A minibinder against a bacterial ParB-like partition protein

The starting design is a 72-residue minibinder that lays its third strand alongside a strand of the target, a bacterial ParB-like partition protein, and rests hydrophobic side chains against the neighboring target helices. All structures and changes in binding described here are predictions, not measurements.

Target sequence: MIRDVTTQAKLELALIENIQRKDLNPMEEAEAYQALIEEFGLTQEAVAERVGRNRVTVANALRLLQLPAEIQKSLRDGRITAGHAKVILSAPGPQEQLALWRKILKEDLTVRAGEVASQQIRHRIKSAKQAPEPILKRFEDALRRQLNTRVKITRRGRGGSITIDFYSQEELENITEKITGE

Starting binder sequence: QRSFRLSRRELERIGERLGIDLLALDPEFDDDVEFHLHLTPLRDGRLVVFFWFGNDEAERREFLRRFRRLAQ

A model of the two together, with the target as the first chain:
Amino acid sequence: MIRDVTTQAKLELALIENIQRKDLNPMEEAEAYQALIEEFGLTQEAVAERVGRNRVTVANALRLLQLPAEIQKSLRDGRITAGHAKVILSAPGPQEQLALWRKILKEDLTVRAGEVASQQIRHRIKSAKQAPEPILKRFEDALRRQLNTRVKITRRGRGGSITIDFYSQEELENITEKITGE
Amino acid sequence: QRSFRLSRRELERIGERLGIDLLALDPEFDDDVEFHLHLTPLRDGRLVVFFWFGNDEAERREFLRRFRRLAQ
């Protein structure tokens, strides 16, 4: 006697029947697949079998959940197509995804034109990573002098990371205290 | 792991302790922008401090998720 499988089976069946309706938008479909995985412990393969889809279709739908919420809403509202969303997913981060999405809407880009724009964004970012920003270098040098260890700063959009080497628990605590004030 | 949502004044105090102007990391900064720091010590002897400037919850969630994944 392990669990109430009748209640779980009823909920699973109801969700599957809802997924098979013809009027689901791509985001509703993706969310339903995710619910089957999270709530009922199904693999992507099991979800595909139960809903009558191939596994690749399920996996691609689930990737839509990785998009920033504004873009997911745009797809839900039909302002962009599933093809556009796939192109946007190819961008390397959320700032680039949002920029590409805005460009697609403003310029009414086709999926093919969106792919070209995405490729150009990727090339610009790859080139920028090879050339350090002068301000980041100044910050790295200042932090290295203040903390007496290696510091690396990586910027991505309006954020980034500061990586600081430590060689003992005492050193980690001292660095953390300088940052937090505690 | 420790996460902080910071006012401008708090960010300035952190900058003073570290000897740098943290506001210069975001050239589009204005007074209405929230600051987020997330400190993650790694087993390989690196402390990773993620930072993000913005009020957009979707961008913040995606930034934190992506950078946590890269730090692993």
């Amino acid at each position: 006697m392990i669990r109430d499988v009748t209640t779980q089976a009823k909920l699973e069946l109801a969700l599957i029947e809802n997924i098979q309706r013809k009027d689901l938008n791509p985001m509703e479909e993706a969310e339903a697949y995710q619910a089957l995985i999270e709530e009922f412990g199904l693999t992507q393969e099991a979800v595909a079998e139960r809903v009558g889809r191939n596994r690749v279709t399920v996996a691609n739908a689930l990737r839509l959940l990785q998009l920033p919420a504004e873009i997911q809403k745009s797809l839900r509202d039909g302002r962009i197509t599933a093809g556009h969303a796939k192109v946007i997913l190819s961008a390397p981060g959320p700032q680039e995804q949002l920029a590409l999405w805005r460009k697609i809407l403003k310029e009414d880009l086709t999926v093919r034109a969106g792919e070209v724009a995405s490729q150009q964004i990727r090339h610009r970012i790859k080139s920028a990573k090879q050339a350090p920003e002068p301000i980041l270098k100044r910050f790295e040098d200042a932090l290295r002098r203040q903390l007496n260890t290696r510091v690396k700063i990586t910027r991505r959009g309006r954020g980034g990371s500061i990586t600081i080497d430590f060689y003992s628990q005492e050193e980690l605590e001292n660095i953390t205290e300088k940052i937090t004030g505690e | 792991q420790r996460s902080f949502r910071l006012s401008r004044r708090e960010l300035e105090r952190i900058g003073e302790r570290l000897g740098i102007d943290l506001l210069a990391l975001d050239p589009e900064f204005d007074d209405d922008v929230e600051f987020h720091l997330h400190l993650t010590p790694l087993r390989d002897g690196r402390l990773v401090v993620f930072f993000w400037f913005g009020n957009d919850e979707a961008e913040r969630r995606e930034f934190l998720r992506r950078f946590r994944r890269l730090a692993q």

Binder Gly45, Leu47, Val49, Phe51 and Phe53 make backbone hydrogen bonds along the target from Phe166 to Arg158. Beside this pairing, binder Leu18, Ile20, Leu25 and Leu39 cover target Phe139, Leu143 and Ile179. Each candidate carries substitutions in the binder and is compared with the parent sequence, the best design so far.

Leu25Lys seems to diminish predicted affinity. The loop leucine lies against target Phe139 and makes a backbone hydrogen bond to target Arg155. Lysine gives up both for target Ile135, and binder Asp26 loses its salt bridge to target Arg158, suggesting that leucine anchors the loop.

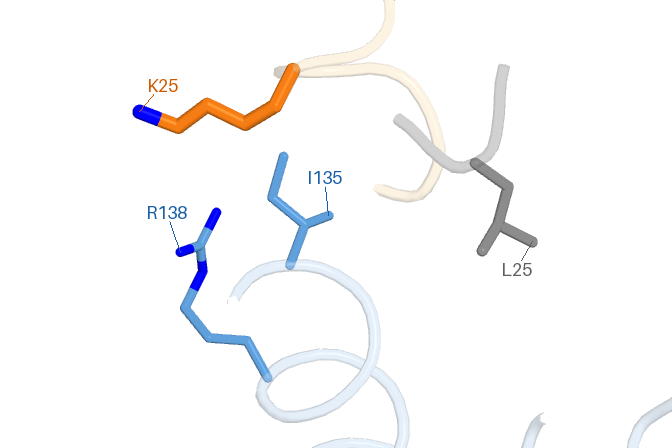
Leu25Lys near target Ile135 and Arg138, with the old side chain gray, the new one orange and target residues blue. Only one of the repeated predictions is pictured each time, with dashes for its possible hydrogen bonds; the discussion ignores those that don't recur across predictions.

As far as modelled binding goes, Arg65Ser is neutral. Neither side chain makes lasting contact with the target from this spot on the second helix, and the parent sequence is kept.

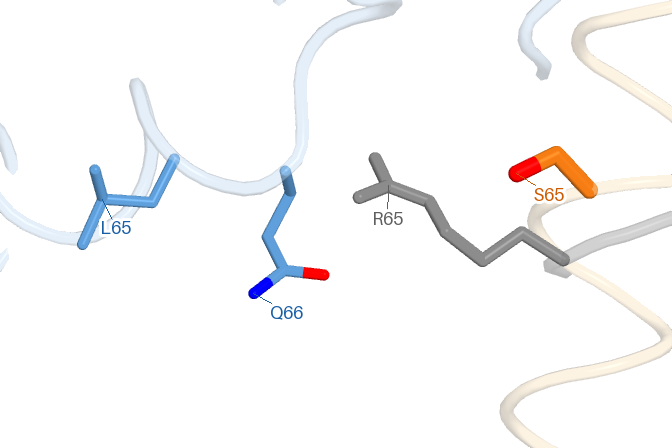
Arg65Ser with target Leu65 and Gln66.

The Leu39Arg, Leu47Met and Glu59Ile variant is predicted to bind far worse. In the parent sequence these positions meet target Ile179, Phe166 and Leu172, and Leu98, respectively. The candidate cannot be placed reliably, so its contacts are unknown, though a charge facing Ile179 is a plausible cause.

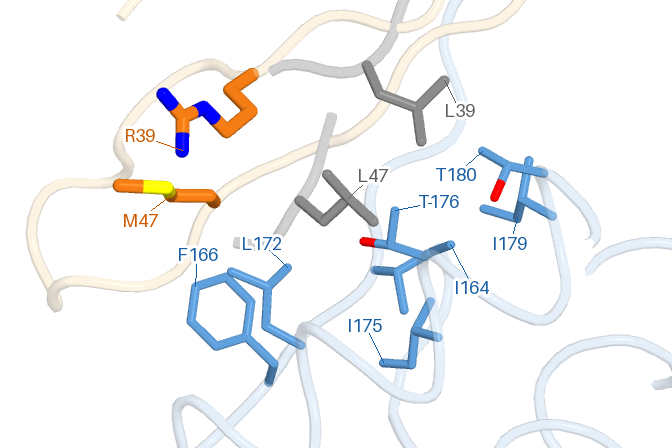
Leu47Met and Leu39Arg overlaid on the parent pose, near target Phe166, Leu172 and Ile179.

Together, Ile20Ala, Asp56Met and Glu59Asp seem to lower computed affinity. Alanine still reaches target Phe139 but not Leu143, the shorter aspartate leaves target Leu98, and position 56 has no stable contact either way. The binder shifts, and its Phe67 comes off target Arg156 and Gly160. Lost packing probably matters, but no single substitution can be blamed.

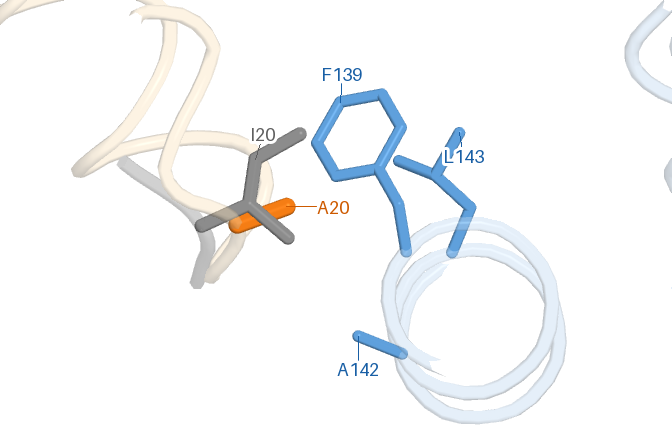
Ile20Ala with target Phe139, Ala142 and Leu143.

For predicted binding, Arg46Tyr is strongly detrimental. The arginine sits in the pairing strand against target Thr163, and with tyrosine no dependable complex emerges. A rigid ring may fit poorly here, although that contact hardly explains so large a loss.

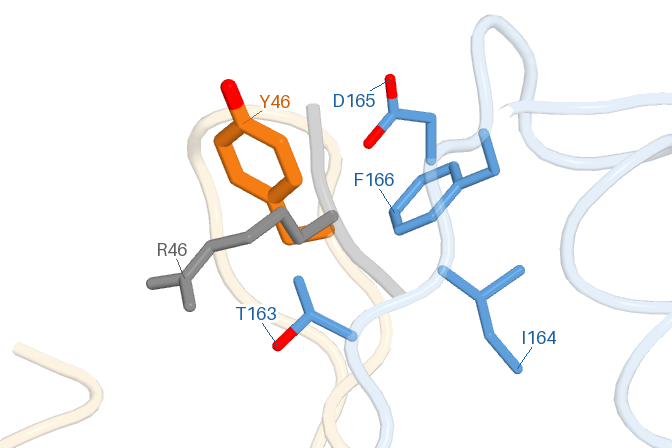
Arg46Tyr with target Thr163, Asp165 and Phe166.

The Leu39Arg variant is expected to bind far worse. This second-strand leucine touches target Ile179, whereas arginine leaves the binder's placement uncertain, probably because the nonpolar patch cannot accommodate a charge. This substitution alone could account for the earlier result with Leu47Met and Glu59Ile.

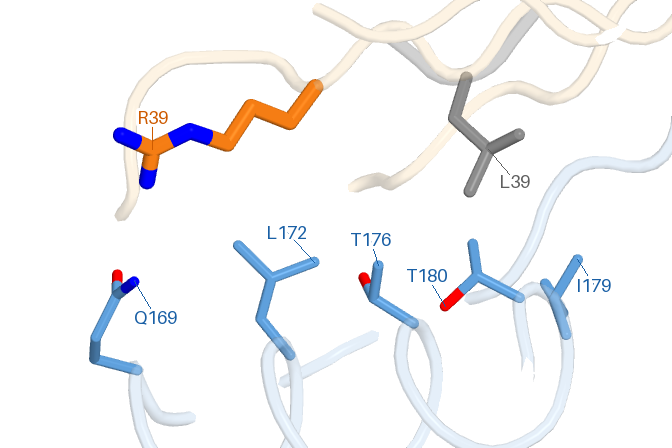
Leu39Arg overlaid on the parent pose, near target Leu172, Thr176 and Ile179.

Val48Thr, Phe51Ser and Phe63Gln appear to weaken modelled affinity. Both rings cover target Gly159 and Gly160, where the lack of side chains exposes the backbone. Serine loses this packing and the strand hydrogen bond to Gly160, glutamine bonds to the backbone of target Arg156 instead, and position 48 remains marginal. The binder shifts, gaining contacts through its Val49 but losing those of its Phe4 and Ile14. Small or polar side chains likely cover the glycines less well.

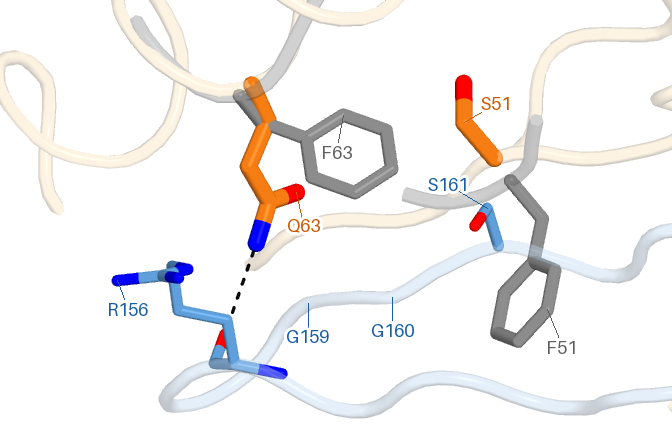
Phe51Ser and Phe63Gln with target Arg156, Gly159 and Gly160.

As far as predicted binding goes, Val33Glu is beneficial. The loop valine only grazes target Arg158, while glutamate forms a salt bridge with it, joining binder Asp26. Binder Phe51 also gains contact with target Arg155 and binder Phe53 a hydrogen bond to target Arg158, although binder Ile14 leaves target Ile179. The new charge pair is the likely reason, and Val33Glu enters the parent sequence.

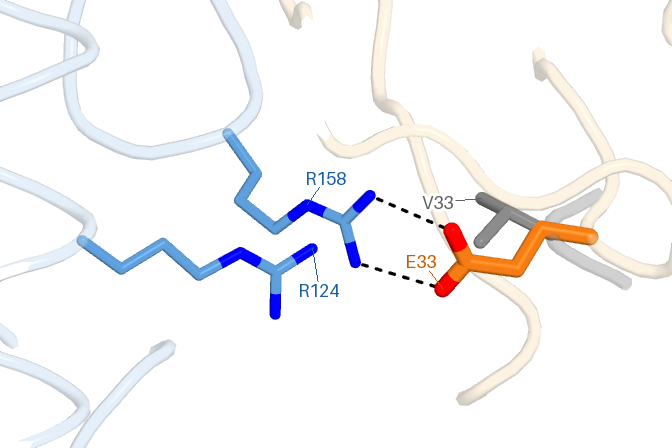
Val33Glu with target Arg124 and Arg158.

The Trp52Tyr, Phe67Glu and Leu70Arg variant is predicted to bind better. Tyrosine lies against target Arg158 as tryptophan does. On the second helix, Glu67 trades packing against target Arg156, Gly160 and Ser161 for a salt bridge to Arg156. Arg70, unlike the leucine, also reaches that arginine, despite their like charges. The salt bridge may outweigh the repulsion, but the effects are not separated. All three substitutions are carried forward.

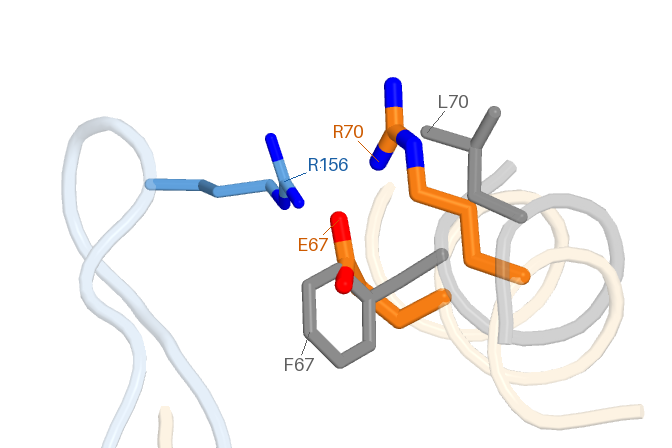
Phe67Glu and Leu70Arg with target Arg156.

Asp21Met, Glu33Gln and Pro41Tyr seem to reduce predicted affinity. Neutral glutamine loses the salt bridge to target Arg158, and the bridge from binder Asp26 goes too. Tyrosine keeps the proline's contact with target Leu172 but not Phe166, while position 21 still only brushes target Phe139. The result fits a preference for an acid at position 33 without isolating it.

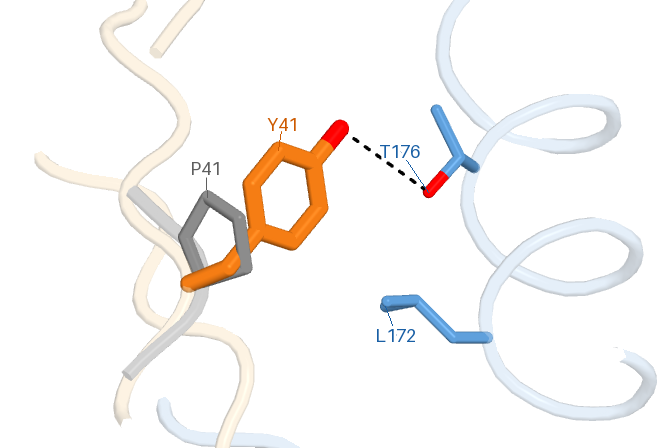
Pro41Tyr with target Leu172 and Thr176.

For computed binding, the combination of Leu25Met, Arg46Ala and Leu47Met is strongly detrimental. Both methionines keep the leucines' contacts, and Met47 adds target Ile175. Alanine, however, scarcely reaches target Thr163, and binder Pro41 parts from target Phe166. Taken with Arg46Tyr, this hints that Arg46 matters, though the methionines may contribute.

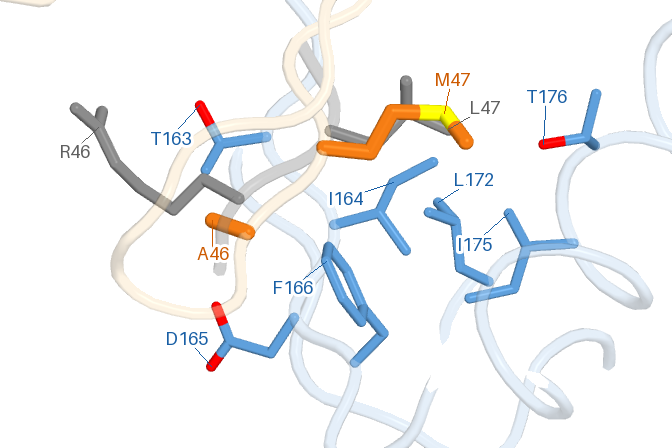
Leu47Met and Arg46Ala with target Thr163, Phe166, Leu172 and Ile175.

The Leu25Asp, Leu47Trp and Val48Ser variant is expected to bind far worse. No trustworthy arrangement is found, so only the old contacts offer clues. Aspartate would put a charge beside target Phe139, and tryptophan may crowd target Phe166 and Leu172. Val48 has little contact to lose.

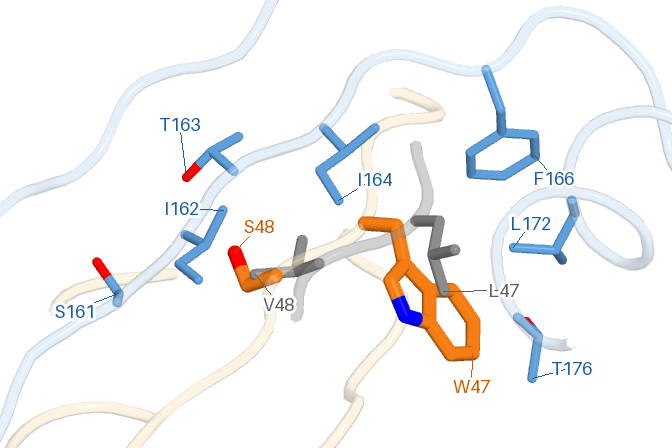
Leu47Trp and Val48Ser with target Thr163, Phe166 and Leu172.

Phe53Glu seems to diminish modelled affinity sharply. Glutamate gains a salt bridge to target Arg158, but the backbone pairing with that residue disappears. Binder Leu18, Phe51 and Tyr52 also lose contact with target Lys178, Arg155 and Arg158, respectively. Another charge pair apparently cannot make up for loosening the end of the strand.

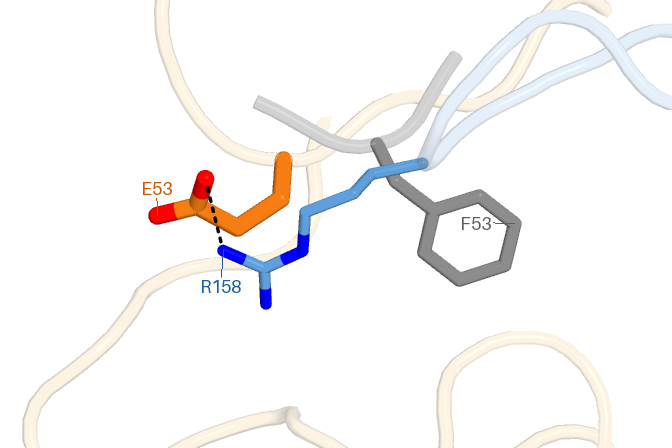
Phe53Glu with target Arg158.

As far as predicted binding goes, Leu18Ile with Phe50Ile and Asp56Glu is detrimental. Ile18 retains the contacts with target Leu143, Lys178 and Ile179, and position 56 stays unengaged. Ile50 largely loses the ring's contact with target Ser161, a possible cause even though binder Val49 gains packing against target Ile162.

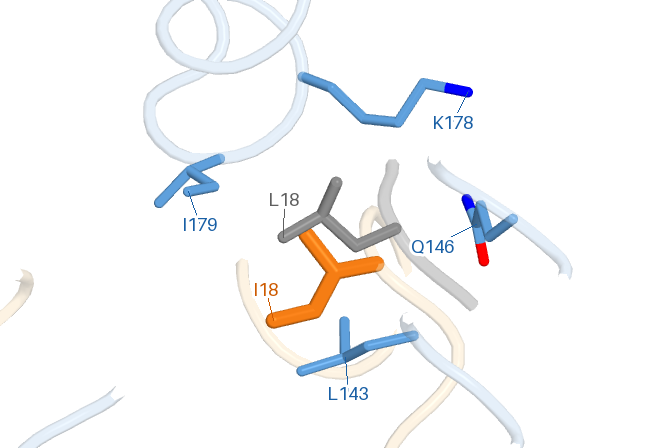
Leu18Ile with target Leu143, Lys178 and Ile179.

The Arg2His, Ile20Met and Pro41His variant is computed to bind far worse. Met20 and His41 keep the same partners, while His2 loses a glancing contact with target Thr176 and Thr180. In the first helix, binder Arg17 leaves target Gly181 and binder Leu18 leaves target Ile179. These modest changes do not fully explain the size of the drop.

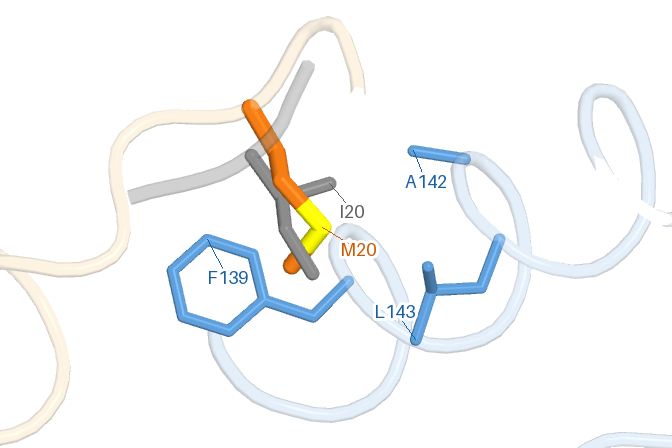
Ile20Met with target Phe139, Ala142 and Leu143.

The best design overall carries Val33Glu, Trp52Tyr, Phe67Glu and Leu70Arg. Its interface is modelled with confidence, and it is predicted to bind far better than the starting design.

Final binder sequence: QRSFRLSRRELERIGERLGIDLLALDPEFDDDEEFHLHLTPLRDGRLVVFFYFGNDEAERREFLRRERRRAQ

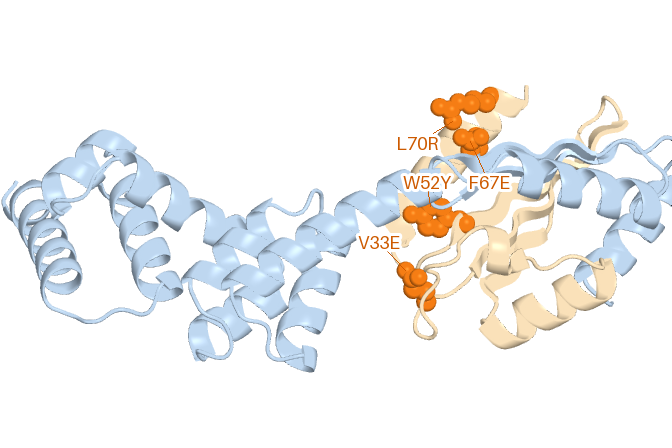
The final complex, with the target pale blue, the binder pale orange and the substituted side chains as orange spheres.

The predictions favor a binder that keeps its strand paired from Gly45 to Phe53, with arginine at 46, phenylalanine at 53 and perhaps 50, and the rings of Phe51 and Phe63 over the target's glycines. They favor nonpolar side chains facing the target's helices: leucine at binder positions 18, 25, 39 and 47, isoleucine at 20 and proline at 41, though most of these are tested only in combination. Glutamate suits binder position 33, opposite target Arg158, and probably 67, opposite target Arg156. They argue against charges at binder positions 25 and 39, replacing Arg46, and gaining a salt bridge at the expense of strand pairing.